The starting design is a helical minibinder of 67 residues, set against small ribosomal subunit protein bS6 from Nitrospina sp. All structures and binding outcomes here are computed, not measured.

Target sequence: MRSYQSVLIVKSDLDEAQVDRVLEKITEFLSKNNGSILKAEKWGKKRLAYRINKSRFGYYLNVYHTCESLKVPALEAAYKLYDLILKFLVIRLTDKQLELAMEHEYEVEAEEKKRSHVR

Starting design: DFESEMKKAIEKMEKFLERNPDSPDARFVRALLRALTEQYGNNRSPADYQMYLAFYRSFQPLVKELQ

Predicted starting complex, target first:
């Protein structure tokens, strides 16, 4: 059992309820692979460097979670099959990196405030 | 050669973070840098790092720094 960070780009035309359903599905994928969510963050809509699935935008989700290391390929396969996930990255964390990640709420809050003030 | 591409990506991410430490995009860059620098040293295969490089190239702020 190890800690991971999943950064996912999902379809950008989803409303908040649909994004929440995506997070619920990710939770299901994790539980089927002996993992659980530690923290989920909505990083928001971002312009992409190139079009993915004809879209210039993606919605970024960041999820800190546990998973058995042997089950990570199965987790990634589940992500690939889910049509709302455009791209993903699964990153193994050390215990120190996990501690720092659980502290970076200030970065999320600052980004949200900057988006609110940039008009 | 994947190691050369990895080193160039790491350098560019480090430059991005030096120039833009408070950017809203810095947390994306820190996550990618973590993937390339720390997981590479944990005996992951070159094929795993090719996937990380492909993901790195999709972030527009990093592409702007590459140009």
């Amino acid at each position: 059992m190890r800690s991971y960070q999943s950064v996912l780009i999902v379809k950008s035309d989803l409303d908040e309820a649909q994004v929440d359903r995506v997070l619920e599905k990710i939770t299901e994928f994790l539980s089927k692979n002996n993992g659980s969510i530690l923290k989920a963050e909505k990083w928001g809509k971002k312009r992409l460097a190139y079009r993915i699935n004809k879209s210039r935008f993606g919605y970024y989700l960041n999820v800190y979670h546990t998973c058995e290391s042997l089950k990570v390929p199965a987790l990634e396969a589940a992500y690939k099959l889910y049509d709302l996930i455009l791209k993903f990255l699964v990153i193994r964390l050390t215990d120190k990196q996990l501690e720092l990640a659980m502290e970076h709420e200030y970065e999320v809050e600052a980004e949200e405030k900057k988006r609110s003030h940039v008009r | 050669d994947f190691e050369s591409e990895m080193k160039k990506a790491i350098e560019k991410m480090e430059k991005f973070l030096e120039r833009n430490p408070d950017s809203p995009d810095a947390r994306f860059v820190r996550a990618l840098l973590r993937a390339l620098t720390e997981q590479y040293g944990n005996n992951r295969s070159p094929a795993d790092y090719q996937m990380y490089l492909a993901f790195y190239r999709s972030f527009q702020p990093l592409v702007k720094e590459l140009q």

The binder's second and third helices lie against the target's strands and neighbouring loops. From the second helix, F28 rests on target W43 and Y60, while R34 and A35 cover target I91. From the third, F55 sits among target V7, I9, K87, F88 and L89. Each round is compared with the incumbent, the best design so far, and swap positions refer to the binder.

## Round 1: positions 42 and 61

Swapping N to E at position 42 and P to V at position 61 lowers predicted affinity relative to the starting design. The variant cannot be placed reliably on the target. Neither original residue holds a steady contact, so the interface offers no explanation.

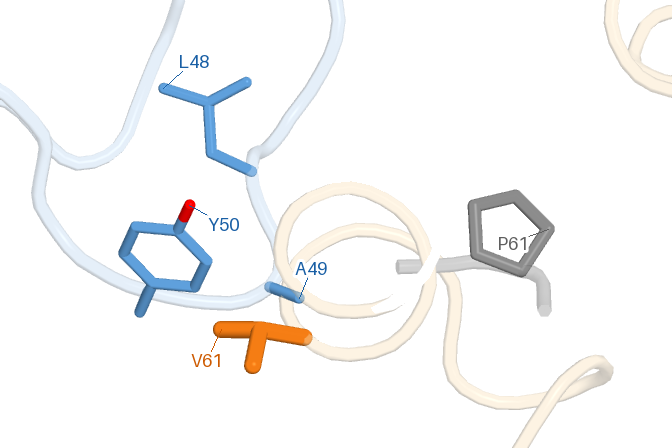
P to V at position 61, overlaid on the earlier pose near target L48, A49 and Y50, with the old side chain gray, the new one orange and target residues blue. The close-ups each come from a single predicted structure, whose polar contacts are dashed; the description keeps to bonds found in a majority of the models.

## Round 2: positions 27 and 58

Changing R to P at position 27 and S to D at position 58 probably impairs binding, as modelled. Binder R27 had packed on target W43 and hydrogen-bonded to its backbone, while binder S58 met target A49, Y50 and K87. The variant's placement is too uncertain to show which change matters.

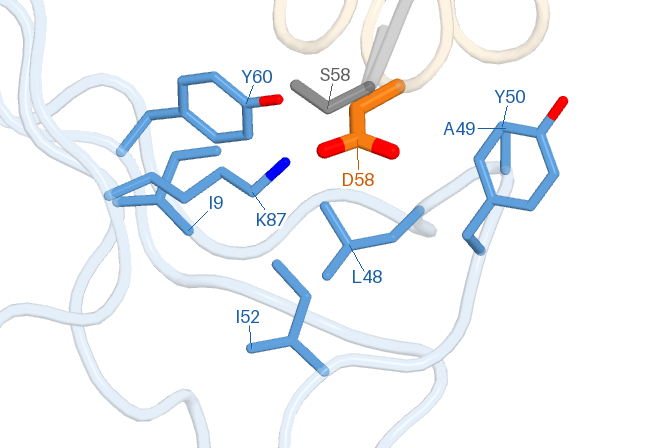
S to D at position 58, with target A49, Y50 and K87.

## Round 3: positions 52 and 60

After Y to A at position 52 and Q to L at position 60, the predicted interface is plausibly less stable. The original side chains touch target L89 and A49, respectively. No dependable pose emerges to show what their replacements do.

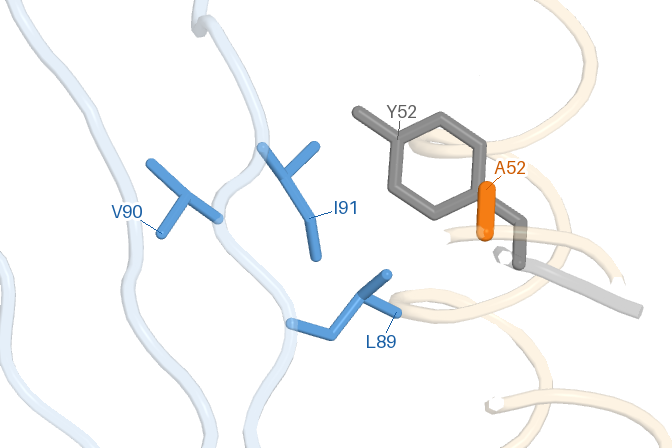
Y to A at position 52, with target L89, V90 and I91.

## Round 4: positions 38 and 60

Swapping E to Q at position 38 and Q to L at position 60 leaves predicted binding about level with the incumbent, which stays. The hydrogen bond to target Q97 and the packing on target A49 disappear. The pose shifts, and binder F55 leaves target I9, K87 and F88. The contacts do not explain why this costs so little.

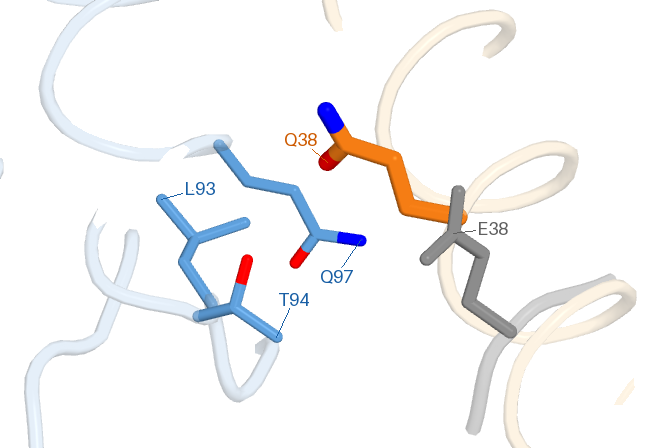
E to Q at position 38, with target L93, T94 and Q97.

## Round 5: positions 28 and 52

Changing F to L at position 28 and Y to A at position 52 yields a binder predicted to grip more firmly. Binder L28 keeps the packing on target W43 and Y60 and adds K46, while binder A52 still touches target L89. Elsewhere, binder F55 gains target Y60 and binder R27 gains target E105. Smaller side chains may let the helices settle better, although the same alanine was part of round 3's loss. Both swaps enter the incumbent.

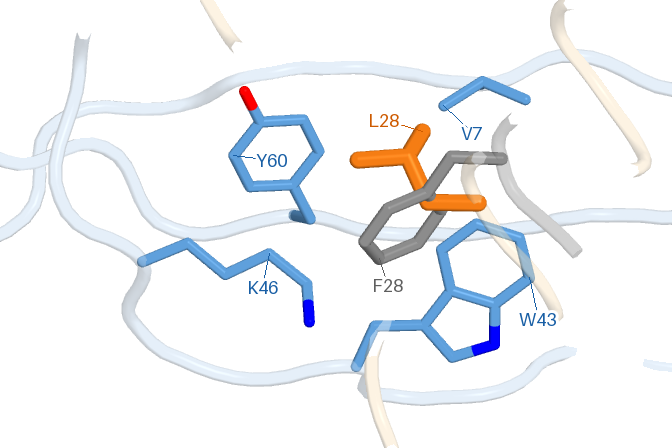
F to L at position 28, with target W43, K46 and Y60.

## Round 6: positions 44 and 54

With R to F at position 44 and A to M at position 54, predicted binding trails the incumbent by a wide margin. Neither original residue has a steady contact, and the variant finds no reliable position. The added hydrophobic bulk may be poorly accommodated, but no contact demonstrates this.

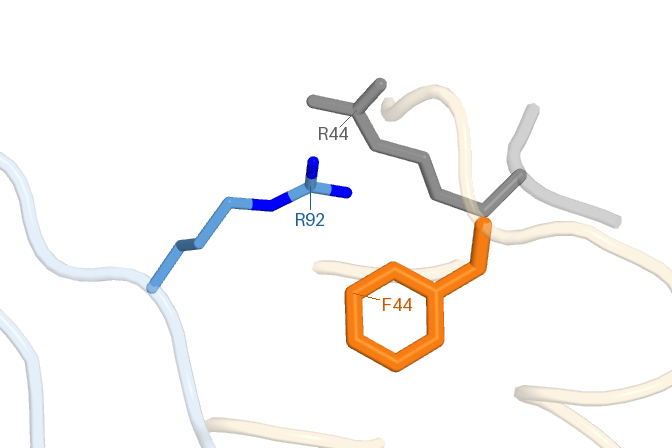
R to F at position 44, overlaid on the earlier pose near target R92.

## Round 7: positions 34 and 62

Following R to Q at position 34 and L to Y at position 62, predicted affinity falls sharply, and the pose becomes uncertain. Binder R34 had hydrogen-bonded to target Q5 and packed on I91 and L93, whereas binder L62 had no steady partner. Glutamine may cover those nonpolar residues less well than arginine's long stem, though the tyrosine could also be responsible.

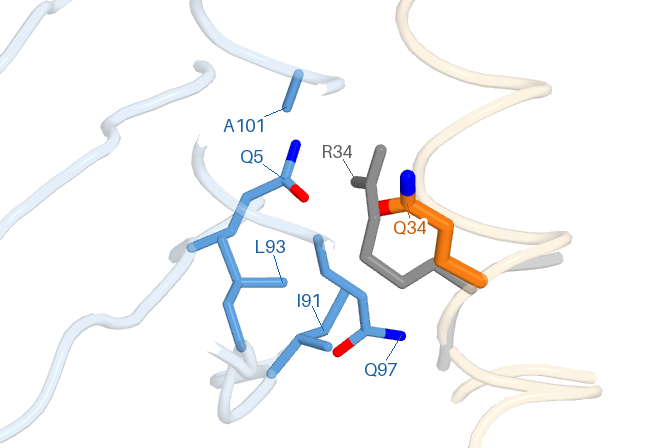
R to Q at position 34, with target Q5, I91 and L93.

## Round 8: positions 21 and 25

Swapping P to T at position 21 and D to S at position 25 probably weakens binding greatly, and the model gives no trustworthy placement. Serine cannot keep binder D25's salt bridge to target K46. Binder P21 has no steady contact but may stiffen its loop, so the loss cannot be assigned to the salt bridge.

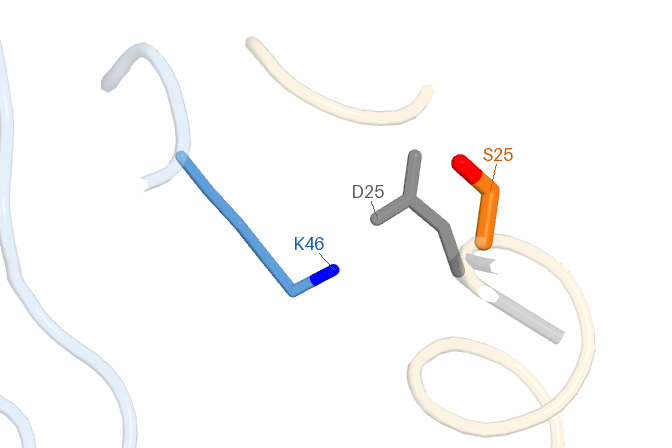
D to S at position 25, overlaid on the earlier pose near target K46.

## Round 9: positions 34 and 58

After R to I at position 34 and S to D at position 58, the predicted interface is plausibly more stable. Binder I34 gives up the hydrogen bond to target Q5 and packs on L93 and Q97. Binder D58 packs on target Y50 and forms a salt bridge with K87, where serine had a backbone hydrogen bond to A49.

The pose shifts, bringing binder P61 onto target A49 and binder L62 onto L48, while binder R27 leaves E105. Nonpolar packing and charge pairing may both contribute, and both swaps are carried forward.

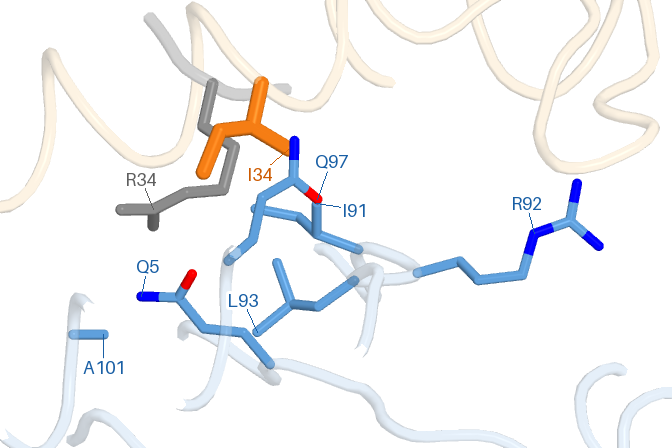
R to I at position 34, with target Q5, I91, L93 and Q97.

## Round 10: positions 34 and 44

Changing I to N at position 34 and R to I at position 44 gives a far worse binding prediction, without a credible pose. Binder I34 had packed on target L93 and Q97, and binder R44 on target R92. As in round 7, an amide at position 34 may suit this partly nonpolar surface poorly, but again it is not the only change.

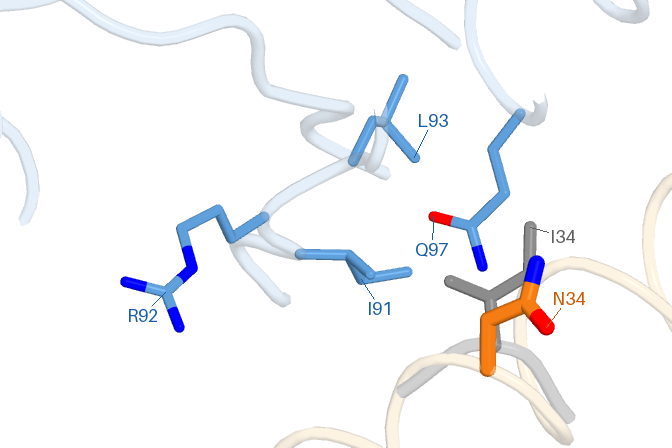
I to N at position 34, with target I91, L93 and Q97.

## Round 11: positions 44 and 61

Swapping R to M at position 44 and P to Y at position 61 yields a binder expected to hold much less firmly. The original residues rest on target R92 and A49, and the variant cannot be positioned with confidence. Each hydrophobic replacement of binder R44 has accompanied a large loss, suggesting that this loop prefers a polar residue.

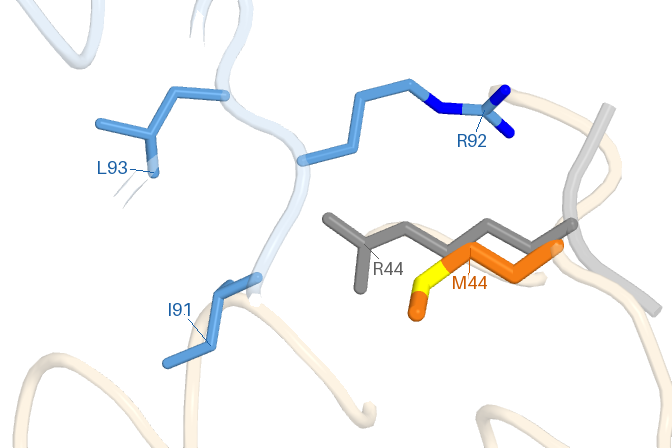
R to M at position 44, overlaid on the earlier pose near target R92.

## Round 12: positions 61 and 62

With P to K at position 61 and L to H at position 62, predicted binding falls short of the incumbent. Binder K61 still touches target A49. Binder H62 trades leucine's packing on target R47, L48 and A49 for contact with K46 and a hydrogen bond to the R47 backbone. Binder R27 gains a salt bridge to target E41 and a hydrogen bond to the H104 backbone. These polar gains apparently fail to offset the lost packing or the missing proline.

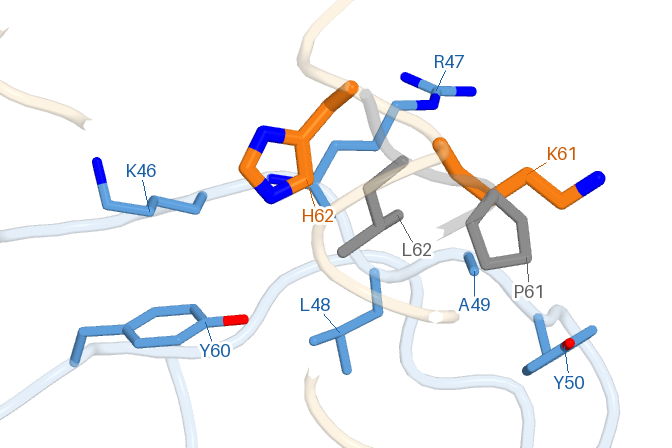
L to H at position 62 and P to K at position 61, with target K46, R47, L48 and A49.

## Round 13: positions 27 and 54

Following R to P at position 27 and A to S at position 54, predicted affinity rises substantially. Binder P27 preserves the packing on target W43. Binder S54 hydrogen-bonds to target K87 through both side chain and backbone, where alanine had no steady contact. Binder M51 gains target K87 and L89, and binder D58 gains L48, while binder D25 loses its salt bridge to K46.

Both swaps join the incumbent, and their shares of the gain cannot be separated. It now carries P27 and D58, the pair that lost in round 2, so their effect appears to depend on the surrounding residues.

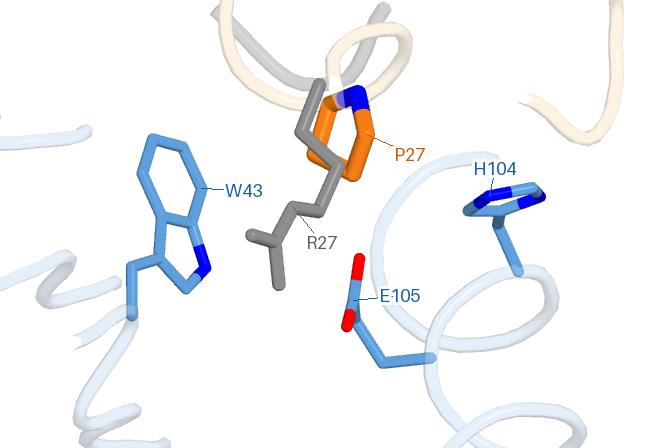
R to P at position 27, with target W43, H104 and E105.

## Round 14: positions 57 and 61

Changing R to A at position 57 and P to V at position 61 probably does severe harm to modelled binding. Binder R57 only grazes target A49 and Y50, and alanine grazes just A49. Binder V61 keeps target A49 and adds R47, but binder L62 loses R47 and binder I34 loses L93. Binder D58 now bonds to the A49 backbone through its side chain instead of its backbone. Proline may help by shaping this end of the helix.

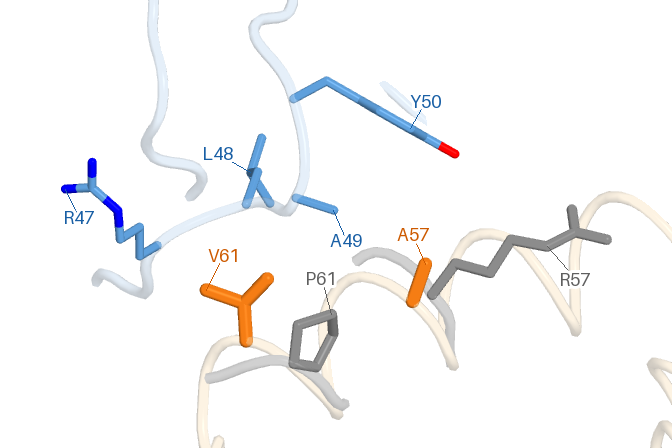
P to V at position 61 and R to A at position 57, with target R47, A49 and Y50.

## Round 15: positions 43 and 47

After N to P at position 43 and A to R at position 47, the predicted interface is plausibly much less stable. Binder N43 only brushes target Y4 and R92, binder A47 has no steady contact, and neither replacement gains one. Farther away, binder D58, P61 and L62 lose packing on target L48, A49 and R47, respectively, although binder L28 gains Y60. The effect seems indirect, perhaps through altered loop geometry.

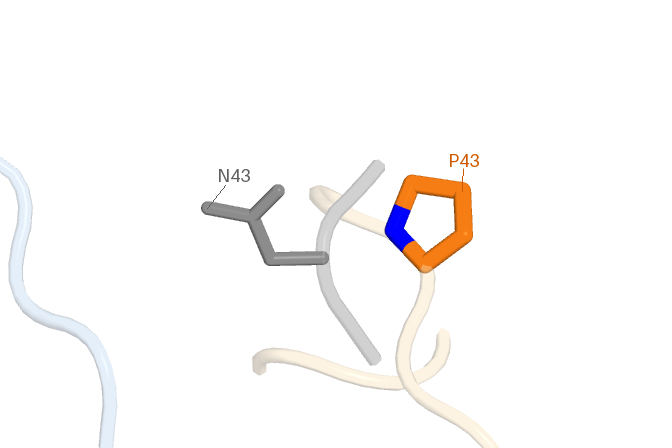
N to P at position 43, with the old binder overlaid on the new pose and no target residue near enough to draw.

## Round 16: positions 30 and 48

Swapping R to K at position 30 and D to R at position 48 makes predicted binding far worse. Binder K30 loses arginine's faint contact with target H104. Binder R48 turns a like-charge approach to target E76 into a salt bridge, and binder P24, D25 and L28 gain contacts with target K46. However, binder L62 leaves target R47, L48 and A49, which may outweigh the better charge pairing.

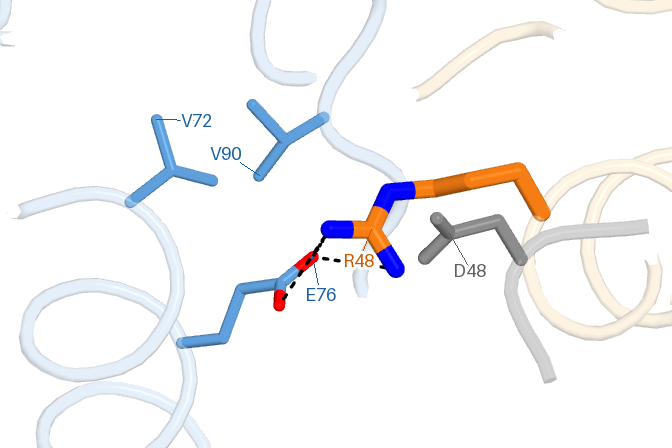
D to R at position 48, with target V72, E76 and V90.

## Round 17: positions 31 and 55

Changing A to E at position 31 and F to L at position 55 yields a binder predicted to grip far less firmly, with no convincing pose. Binder A31 lies just within reach of target Q5, V7 and I91, where glutamate may bring unwelcome size and charge. Leucine may also underfill the patch of target V7, I9, Y60, K87, F88 and L89 that binder F55 covers.

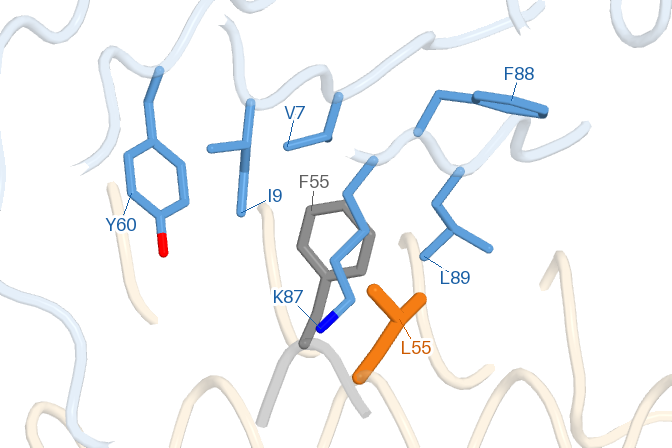
F to L at position 55, overlaid on the earlier pose near target V7, I9, Y60, K87, F88 and L89.

## The final design and the target's preferences

The best design overall comes from round 13 and combines the swaps of rounds 5, 9 and 13. It has a confidently modelled interface and is predicted to bind far better than the start.

Final design: DFESEMKKAIEKMEKFLERNPDSPDAPLVRALLIALTEQYGNNRSPADYQMALSFYRDFQPLVKELQ

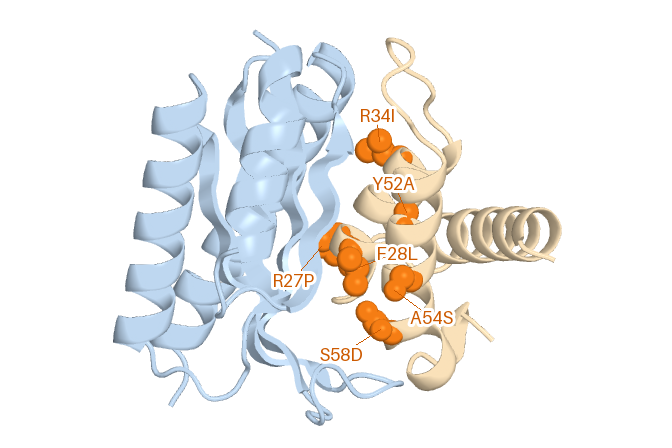
The final complex, with the target pale blue, the binder pale orange and side chains that differ from the start as orange spheres.

The predictions favor nonpolar coverage of the target's strands: binder F55 on the patch around V7 and L89, M51 and a small A52 on L89, P27 and L28 on W43, and I34 and A35 on I91. Around this core, they favor a small hydrogen-bonding residue at binder position 54 and an acid at 58, both engaging target K87. Binder P61 and L62 supply compact packing on the target loop around L48 and A49.

They disfavor amides at binder position 34, hydrophobic residues at 44, replacement of P61, and a charge at 31 combined with a smaller residue at 55. New salt bridges do not appear to repay the loss of binder L62's packing. Because every swap was tested with a partner, these preferences apply most securely to the combinations modelled.